Fitting a minibinder to a helical patch on dephospho-CoA kinase

A patch of greasy side chains bordered by charges asks two things of a binder: it has to cover the nonpolar surface, and it has to leave the charged groups with either water or a suitable partner. This site on dephospho-CoA kinase from Leptotrichiaceae poses that problem to an 82-residue helical minibinder.

Target sequence: MIVGLTGSIGVGKSKIFDFIKTIMKDEAEYIDADLITAKLYNIETVKKELYSMFGTCDKSEISKIVFSDSSKLTLLNNYMHKIIIRKLKDEIENCDKKYMFLDVPLIYELNLQYLFDKIIVVYAPKNIQIERIMKRNNLTYEEAISRIEKQIDIEIKKEKADYIIDNSSDIEVGYVNTLDVLMKLRKEETYGNKEC

Starting binder: QPKSFMEALADFYDFLIRALEAVDMGSPREDLRRRFEKIAKKILKEYGDSDDDDDGEDVARLEKVLKKAFEIFLERYEDDLQ

Backbone model:
Amino acid sequence: MIVGLTGSIGVGKSKIFDFIKTIMKDEAEYIDADLITAKLYNIETVKKELYSMFGTCDKSEISKIVFSDSSKLTLLNNYMHKIIIRKLKDEIENCDKKYMFLDVPLIYELNLQYLFDKIIVVYAPKNIQIERIMKRNNLTYEEAISRIEKQIDIEIKKEKADYIIDNSSDIEVGYVNTLDVLMKLRKEETYGNKEC
Amino acid sequence: QPKSFMEALADFYDFLIRALEAVDMGSPREDLRRRFEKIAKKILKEYGDSDDDDDGEDVARLEKVLKKAFEIFLERYEDDLQ
Repeated sequence: MIVGLTGSIGVGKSKIFDFIKTIMKDEAEYIDADLITAKLYNIETVKKELYSMFGTCDKSEISKIVFSDSSKLTLLNNYMHKIIIRKLKDEIENCDKKYMFLDVPLIYELNLQYLFDKIIVVYAPKNIQIERIMKRNNLTYEEAISRIEKQIDIEIKKEKADYIIDNSSDIEVGYVNTLDVLMKLRKEETYGNKEC
Repeated sequence: QPKSFMEALADFYDFLIRALEAVDMGSPREDLRRRFEKIAKKILKEYGDSDDDDDGEDVARLEKVLKKAFEIFLERYEDDLQ
């Protein structure tokens, strides 16, 4: 069973993903799309393409270039998303475990729903997202709003999700809601007879 | 070694797996409640053997979480219970 985990900035997805790892242990494989992205800068073919597009293959220099140029940011994103999607497909095809949990922040923004058997959205309402981002990142209210609005609204993601882990309250409630979703997945796997 | 809060919940997840199997075999609700009470006492004892100063508050917090998780489980499978 191939399970996508997503949400929006400030919902507490990382803590929930760490808890899933603690619960599922060796029954599952765990894939972090951000870690895949970071490793791409070390691949020689990727370095050559980045050099061709930006005159450098250094991640820090590229970051400066795309910060001030939205068309070059779009160029970088289009290239990197293609490679990330191929890497995710390769991981899915090579999975030998009963479950695979993939932490993929941009499932809905990139229309990646087709990769997964089930999608879990870690949820918190916008006011809670704002509060958590302001505290965690030492941001103003306006800065927090700006970051949240770069992603699809969490209420839209909630509506489209197969399962929701409500993480709006204390983390212990988030953990209880995670256990409930993991039990639902296990019941579906038992009757579905599909293995990862 | 004392268990962390997450490790205690992982032990409880193992109980929930067995409880789901028992639901599928038609076990009565009261048998599941009895099994829950036994496993919850065991988990709380193993967690409460920590040398931390606030064990009583942490144990009460864990107990509340286990009870809530079990209530949600029973609610979920209400129609499958005898």

All structures here are modelled, and all outcomes are computed from them rather than measured. Each step makes one or more substitutions in the reference, the best binder so far. At the outset, the binder meets the target through its first and third helices.

What happens when Met6 goes to Ile, Ile17 to Leu and Ala69 to Asn?

Prediction: Binding is much weaker in the model. All three positions keep their target neighbours, and Ile6 adds the target's Thr22, but elsewhere the binder loses packing against target Met24 and Glu172. Placing polar Asn69 against the target's Val176 may be costly, though no single substitution can be blamed.

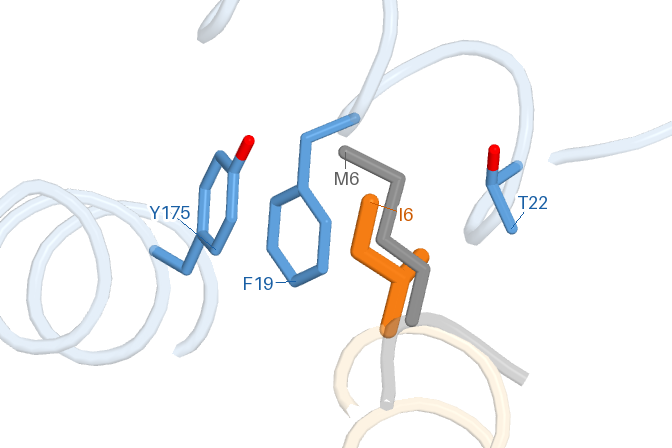
Met6 to Ile beside target Phe19, Thr22 and Tyr175, with the old side chain gray, the new one orange and the target's residues blue. Each close-up shows one of several predicted models, with close polar atoms joined by dashes; the text goes by what most predictions agree on, which may be fewer bonds.

What about Met6 to Tyr on its own?

Prediction: This is expected to impair binding. Like methionine, the tyrosine lies against target Phe19 and Tyr175, and it adds contact with Thr22 and a hydrogen bond to Tyr175. These gains do not explain the decline.

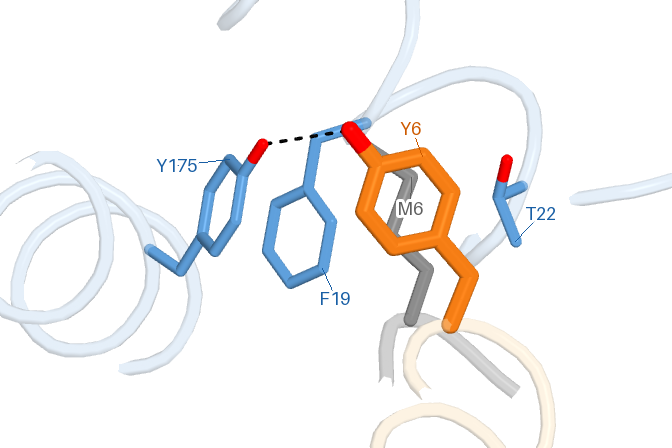
Met6 to Tyr, with target Phe19, Thr22 and Tyr175.

How do Met6 to Val, Leu20 to Trp and Val65 to His fare together?

Prediction: Modelled binding is weaker. Val6 lets go of target Phe19 and Tyr175, while Trp20 stays on target Met183 and Lys187. His65 trades the target's Val176 for Tyr175 and hydrogen bonds to Glu172. The whole binder shifts, and new contacts for its Tyr13 and Leu16 apparently fail to offset those lost by its Phe5 and Leu9.

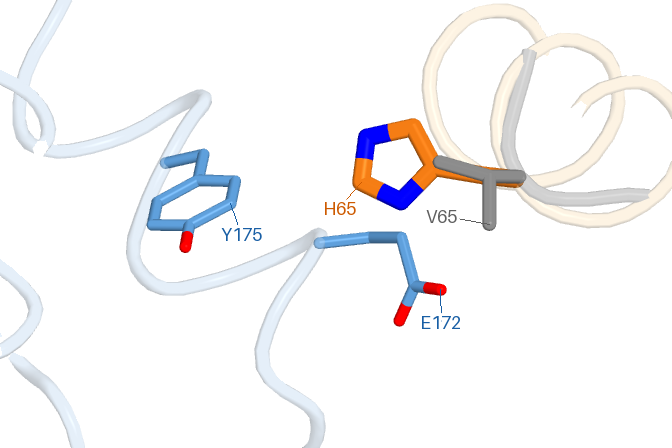
Val65 to His near target Glu172 and Tyr175, with the old binder laid onto the new pose.

Does Lys68 to Ala, in the third helix, make a difference?

Prediction: The substitution is neutral by the model. Both side chains only graze the target's Val176, so there seems little to lose. The starting design remains the reference.

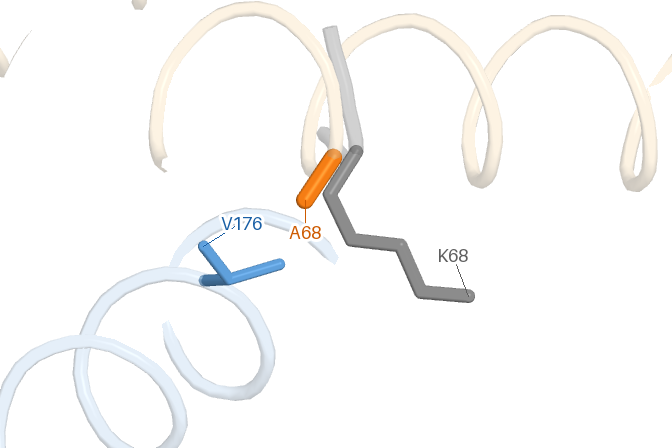
Lys68 to Ala beside target Val176.

What follows from Met6 to Glu, Ile17 to Met and Phe36 to Tyr?

Prediction: The set is predicted to improve binding, and all three enter the reference. Glu6 still rests on target Phe19 and Tyr175 and now hydrogen bonds to the latter. Met17 stays against target Arg186, while position 36, in the second helix, has no lasting target contact before or after. The binder's Ala10 also gains contact with target Ile23, and its Phe73 with target Met183. The new hydrogen bond cannot simply take the credit, since Tyr6 makes one too and these substitutions arrive together.

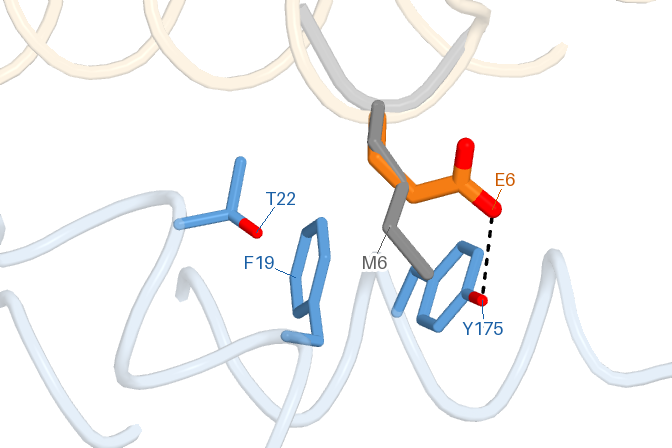
Met6 to Glu among target Phe19, Thr22 and Tyr175.

What if Tyr13 goes to Asp, Leu16 to Thr and Lys68 to Glu?

Prediction: This is expected to be a far weaker binder. Asp13 forms a salt bridge with target Arg186 but gives up tyrosine's contacts with target Leu182 and Met183. Thr16 also loses Met183, and position 68 remains peripheral. The likely lesson is that a charge pair cannot repay so much uncovered hydrophobic surface.

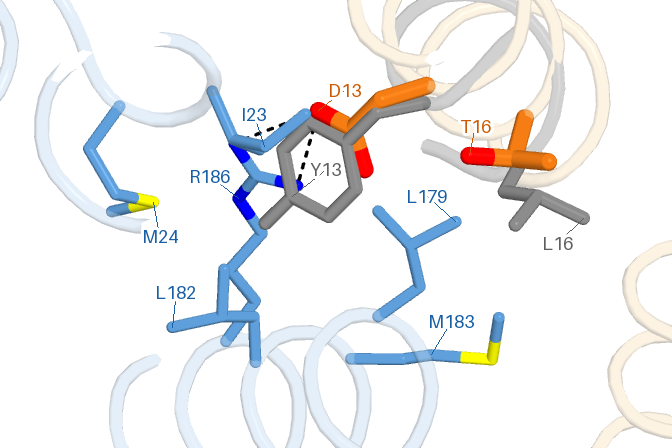
Tyr13 to Asp and Leu16 to Thr, facing target Ile23, Leu179, Leu182, Met183 and Arg186.

How does Leu16 to Glu do alone?

Prediction: Computed binding is weaker. Glutamate still reaches the target's Met183, but binder Ala10 slips off target Ile23. A carboxylate is costly to take out of water, so it probably suits this nonpolar spot less well than leucine.

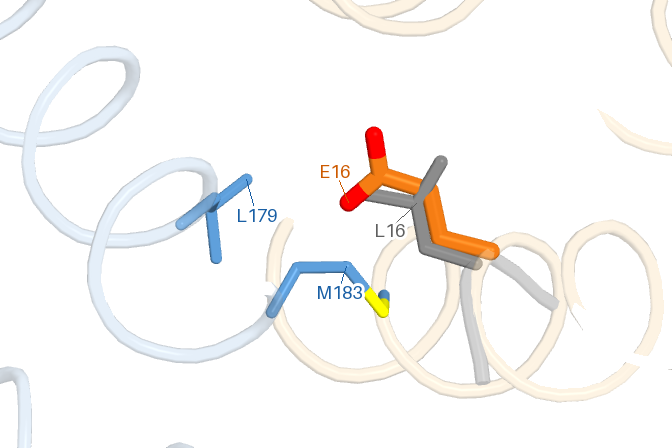
Leu16 to Glu beside target Leu179 and Met183.

What does Arg76 to Tyr do in the third helix?

Prediction: It is predicted to be deleterious. Tyrosine keeps touching target Lys184 and removes a positive charge from beside it, but the salt bridge to target Asp180 disappears. That attraction seems to outweigh the neighbouring repulsion.

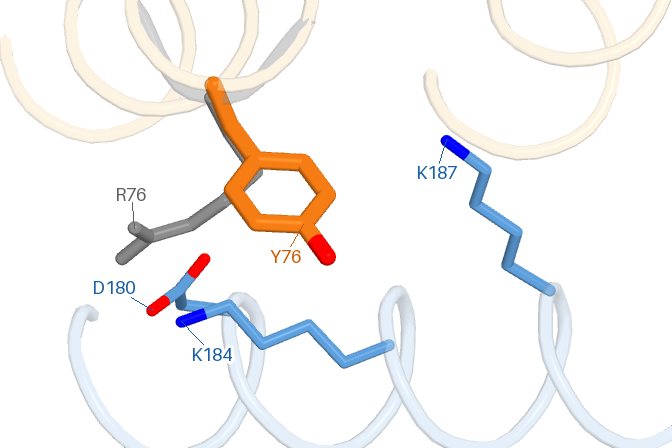
Arg76 to Tyr, with target Asp180, Lys184 and Lys187.

And Val65 to Thr, earlier in the same helix?

Prediction: Modelled binding is stronger, and Thr65 joins the reference. Valine presses on target Glu172, whereas threonine only brushes it and Val176, and binder Lys68 now settles onto that target valine. Exchanging a methyl for a hydroxyl may suit the charged edge of the site, although no new hydrogen bond to the target appears.

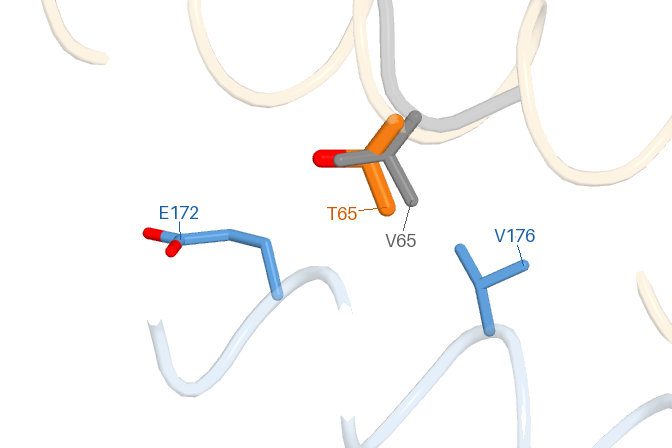
Val65 to Thr near target Glu172 and Val176.

What comes of Glu7 to Asp, Leu20 to Tyr and Lys68 to Gly?

Prediction: The design is much less likely to bind, by the model. Position 7 stays marginal, and Tyr20 adds target Met183 to the existing Lys187 contact. However, Gly68 scarcely reaches target Val176, and binder Asp24 loses its hydrogen bond to target Tyr191. Glycine may also loosen the helix, though its effect is not isolated.

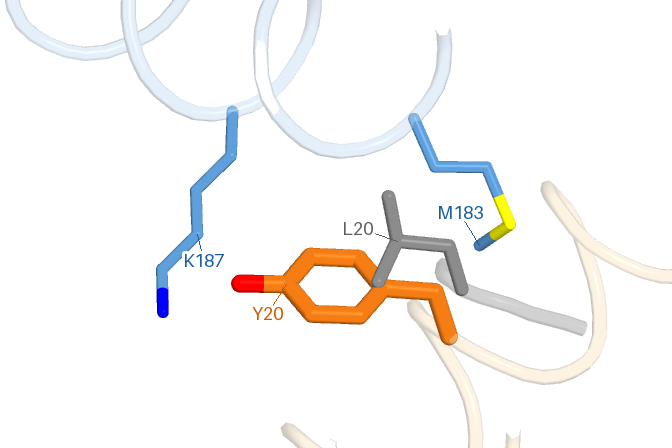
Leu20 to Tyr against target Met183 and Lys187.

What does adding a hydroxyl, with Phe5 to Tyr, achieve?

Prediction: It is expected to impair binding greatly. Either ring lies on target Glu172 and Tyr175, so the contacts leave this large effect unexplained.

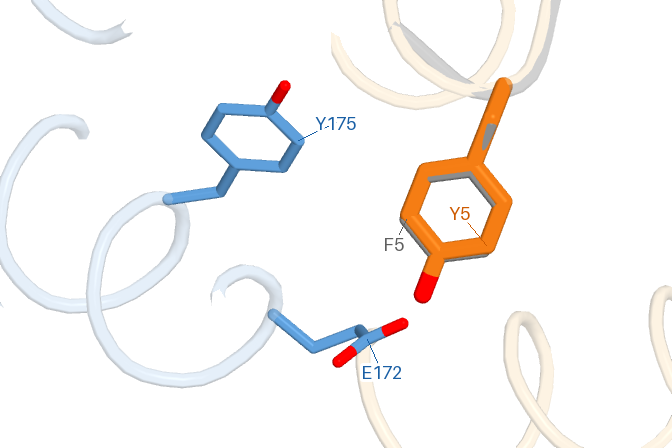
Phe5 to Tyr beside target Glu172 and Tyr175.

How about Tyr13 to Phe, Phe15 to Val and Arg76 to Lys?

Prediction: Computed binding is far weaker. Phe13 loses the hydrogen bond to target Arg186 and the contact with target Leu182. Lys76 fails to bridge to target Asp180 yet remains near the positive Lys184, suggesting that charge alone does not replace arginine. Position 15 lies outside the interface, so any effect there is probably through the binder's fold.

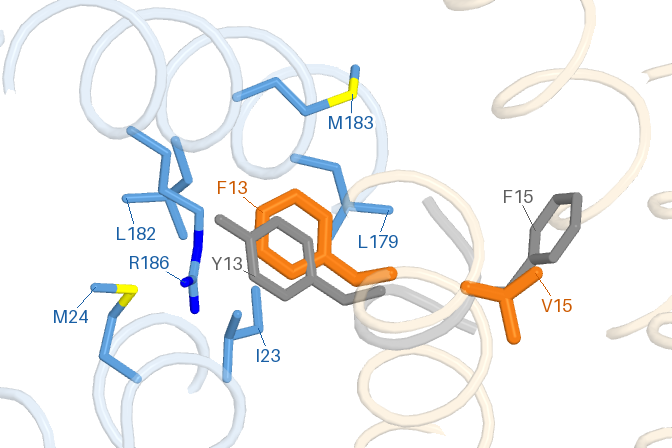
Tyr13 to Phe and Phe15 to Val, with target Ile23, Leu179, Leu182, Met183 and Arg186.

Where do Phe5 to Pro, Glu6 to Lys and Arg76 to Tyr lead?

Prediction: Together they are predicted to be strongly deleterious. The model cannot place this binder reliably, so its contacts are unknown. The substitutions remove two side chains that sit on target Tyr175, along with the arginine that pairs with target Asp180, plausibly loosening both ends of the interface.

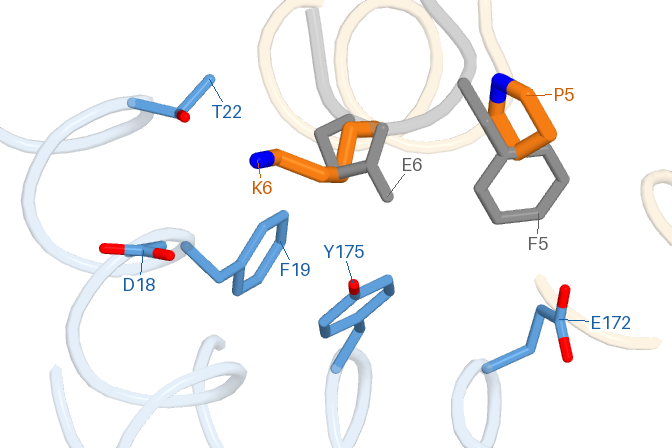
Glu6 to Lys and Phe5 to Pro, with target Asp18, Phe19, Thr22, Glu172 and Tyr175.

Does Ile72 to Met change things?

Prediction: Expected binding is about the same, and the reference keeps isoleucine. Methionine retains target Asp180 and adds Val176, but the binder's hydrogen bonds to target Arg186 and Tyr191 drop away. Gain and loss may cancel.

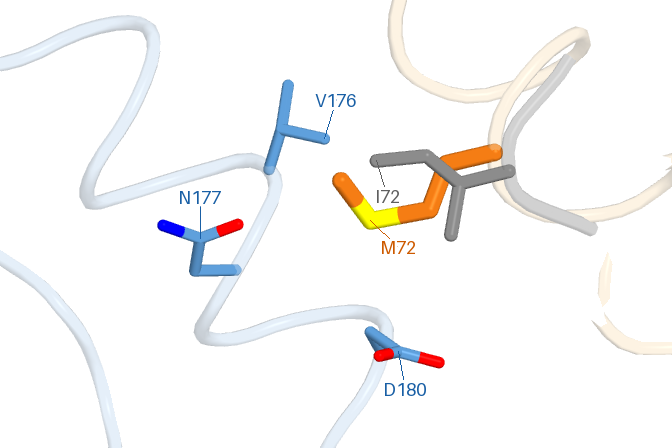
Ile72 to Met near target Val176, Asn177 and Asp180.

What about reversing a charge with Arg18 to Glu?

Prediction: The reversal is predicted to be neutral and is not kept. Neither side chain at this first-helix position makes sustained contact with the target, which probably explains the indifference.

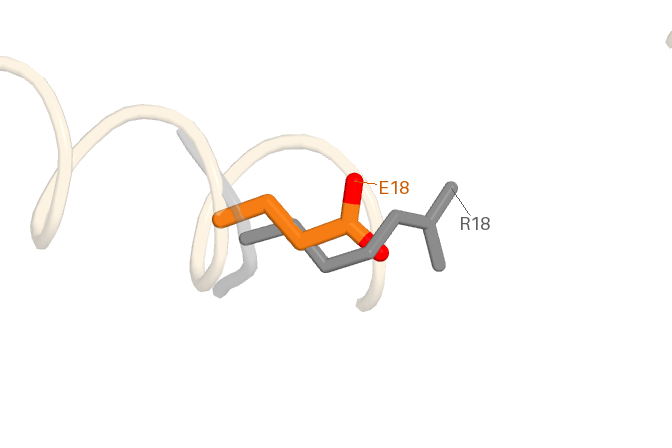
Arg18 to Glu, with no target residue near enough to draw.

How does Arg61 to His fare?

Prediction: The model makes this a weaker binder. Histidine still touches target Glu172, but a hydrogen bond replaces the salt bridge, and a mostly uncharged ring is probably a poorer partner for a carboxylate. Binder Asp24 also loses its bond to target Tyr191, and binder Lys68 its hold on target Val176.

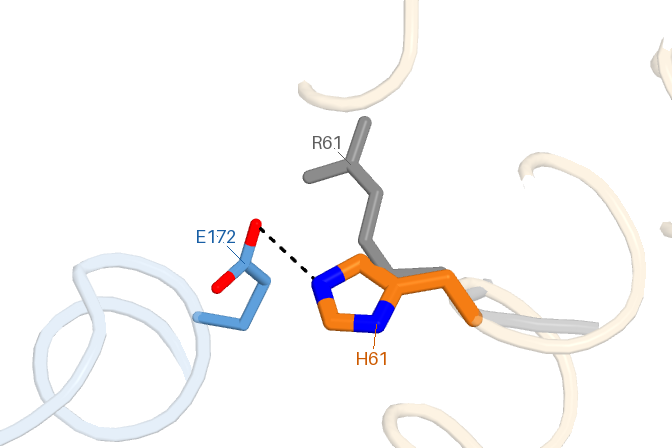
Arg61 to His beside target Glu172.

What happens with Glu6 to Asp, Ile72 to Phe and Arg76 to Gly?

Prediction: The combination is expected to impair binding. Asp6 picks up target Thr22 and Phe72 picks up target Val176, but the shorter acid misses the hydrogen bond to target Tyr175. Gly76 abandons target Asp180 and Lys184. The lost polar pairings may outweigh the extra packing.

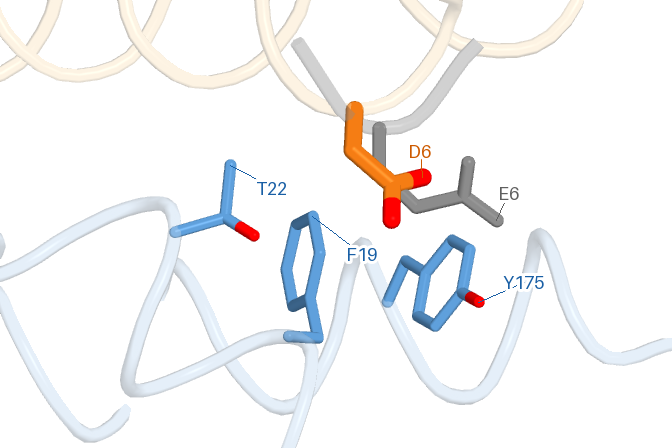
Glu6 to Asp among target Phe19, Thr22 and Tyr175.

The best design overall carries Met6 to Glu, Ile17 to Met, Phe36 to Tyr and Val65 to Thr. Its predicted binding is much stronger than that of the start, and its interface is modelled with confidence.

Final binder: QPKSFEEALADFYDFLMRALEAVDMGSPREDLRRRYEKIAKKILKEYGDSDDDDDGEDVARLEKTLKKAFEIFLERYEDDLQ

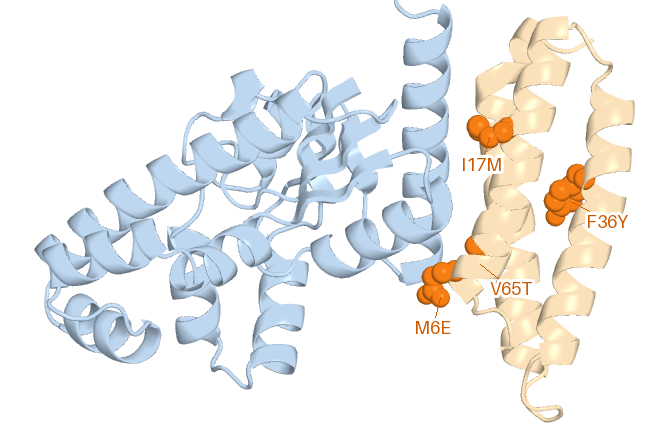
The final complex, with the target pale blue, the binder pale orange and side chains that differ from the start as orange spheres.

The predictions favor a first helix that covers the target's nonpolar strip. Binder Phe5, Glu6 and Leu9 gather around target Tyr175, with the last two also on Phe19. Binder Tyr13 spans target Ile23, Leu179, Leu182 and Met183 while hydrogen bonding to Arg186, and the binder's hydrophobic Leu16 and Met17 help cover Met183.

Around that strip, they favor matched charges: binder Arg61 with target Glu172, binder Arg76 with target Asp180, and binder Asp24 with target Lys187. Small, polar threonine is preferred to valine at binder position 65. They argue against acids at binder positions 13 and 16, tyrosine at 5 or 6, and replacing either bridging arginine, although the evidence at 13 comes only from combined substitutions.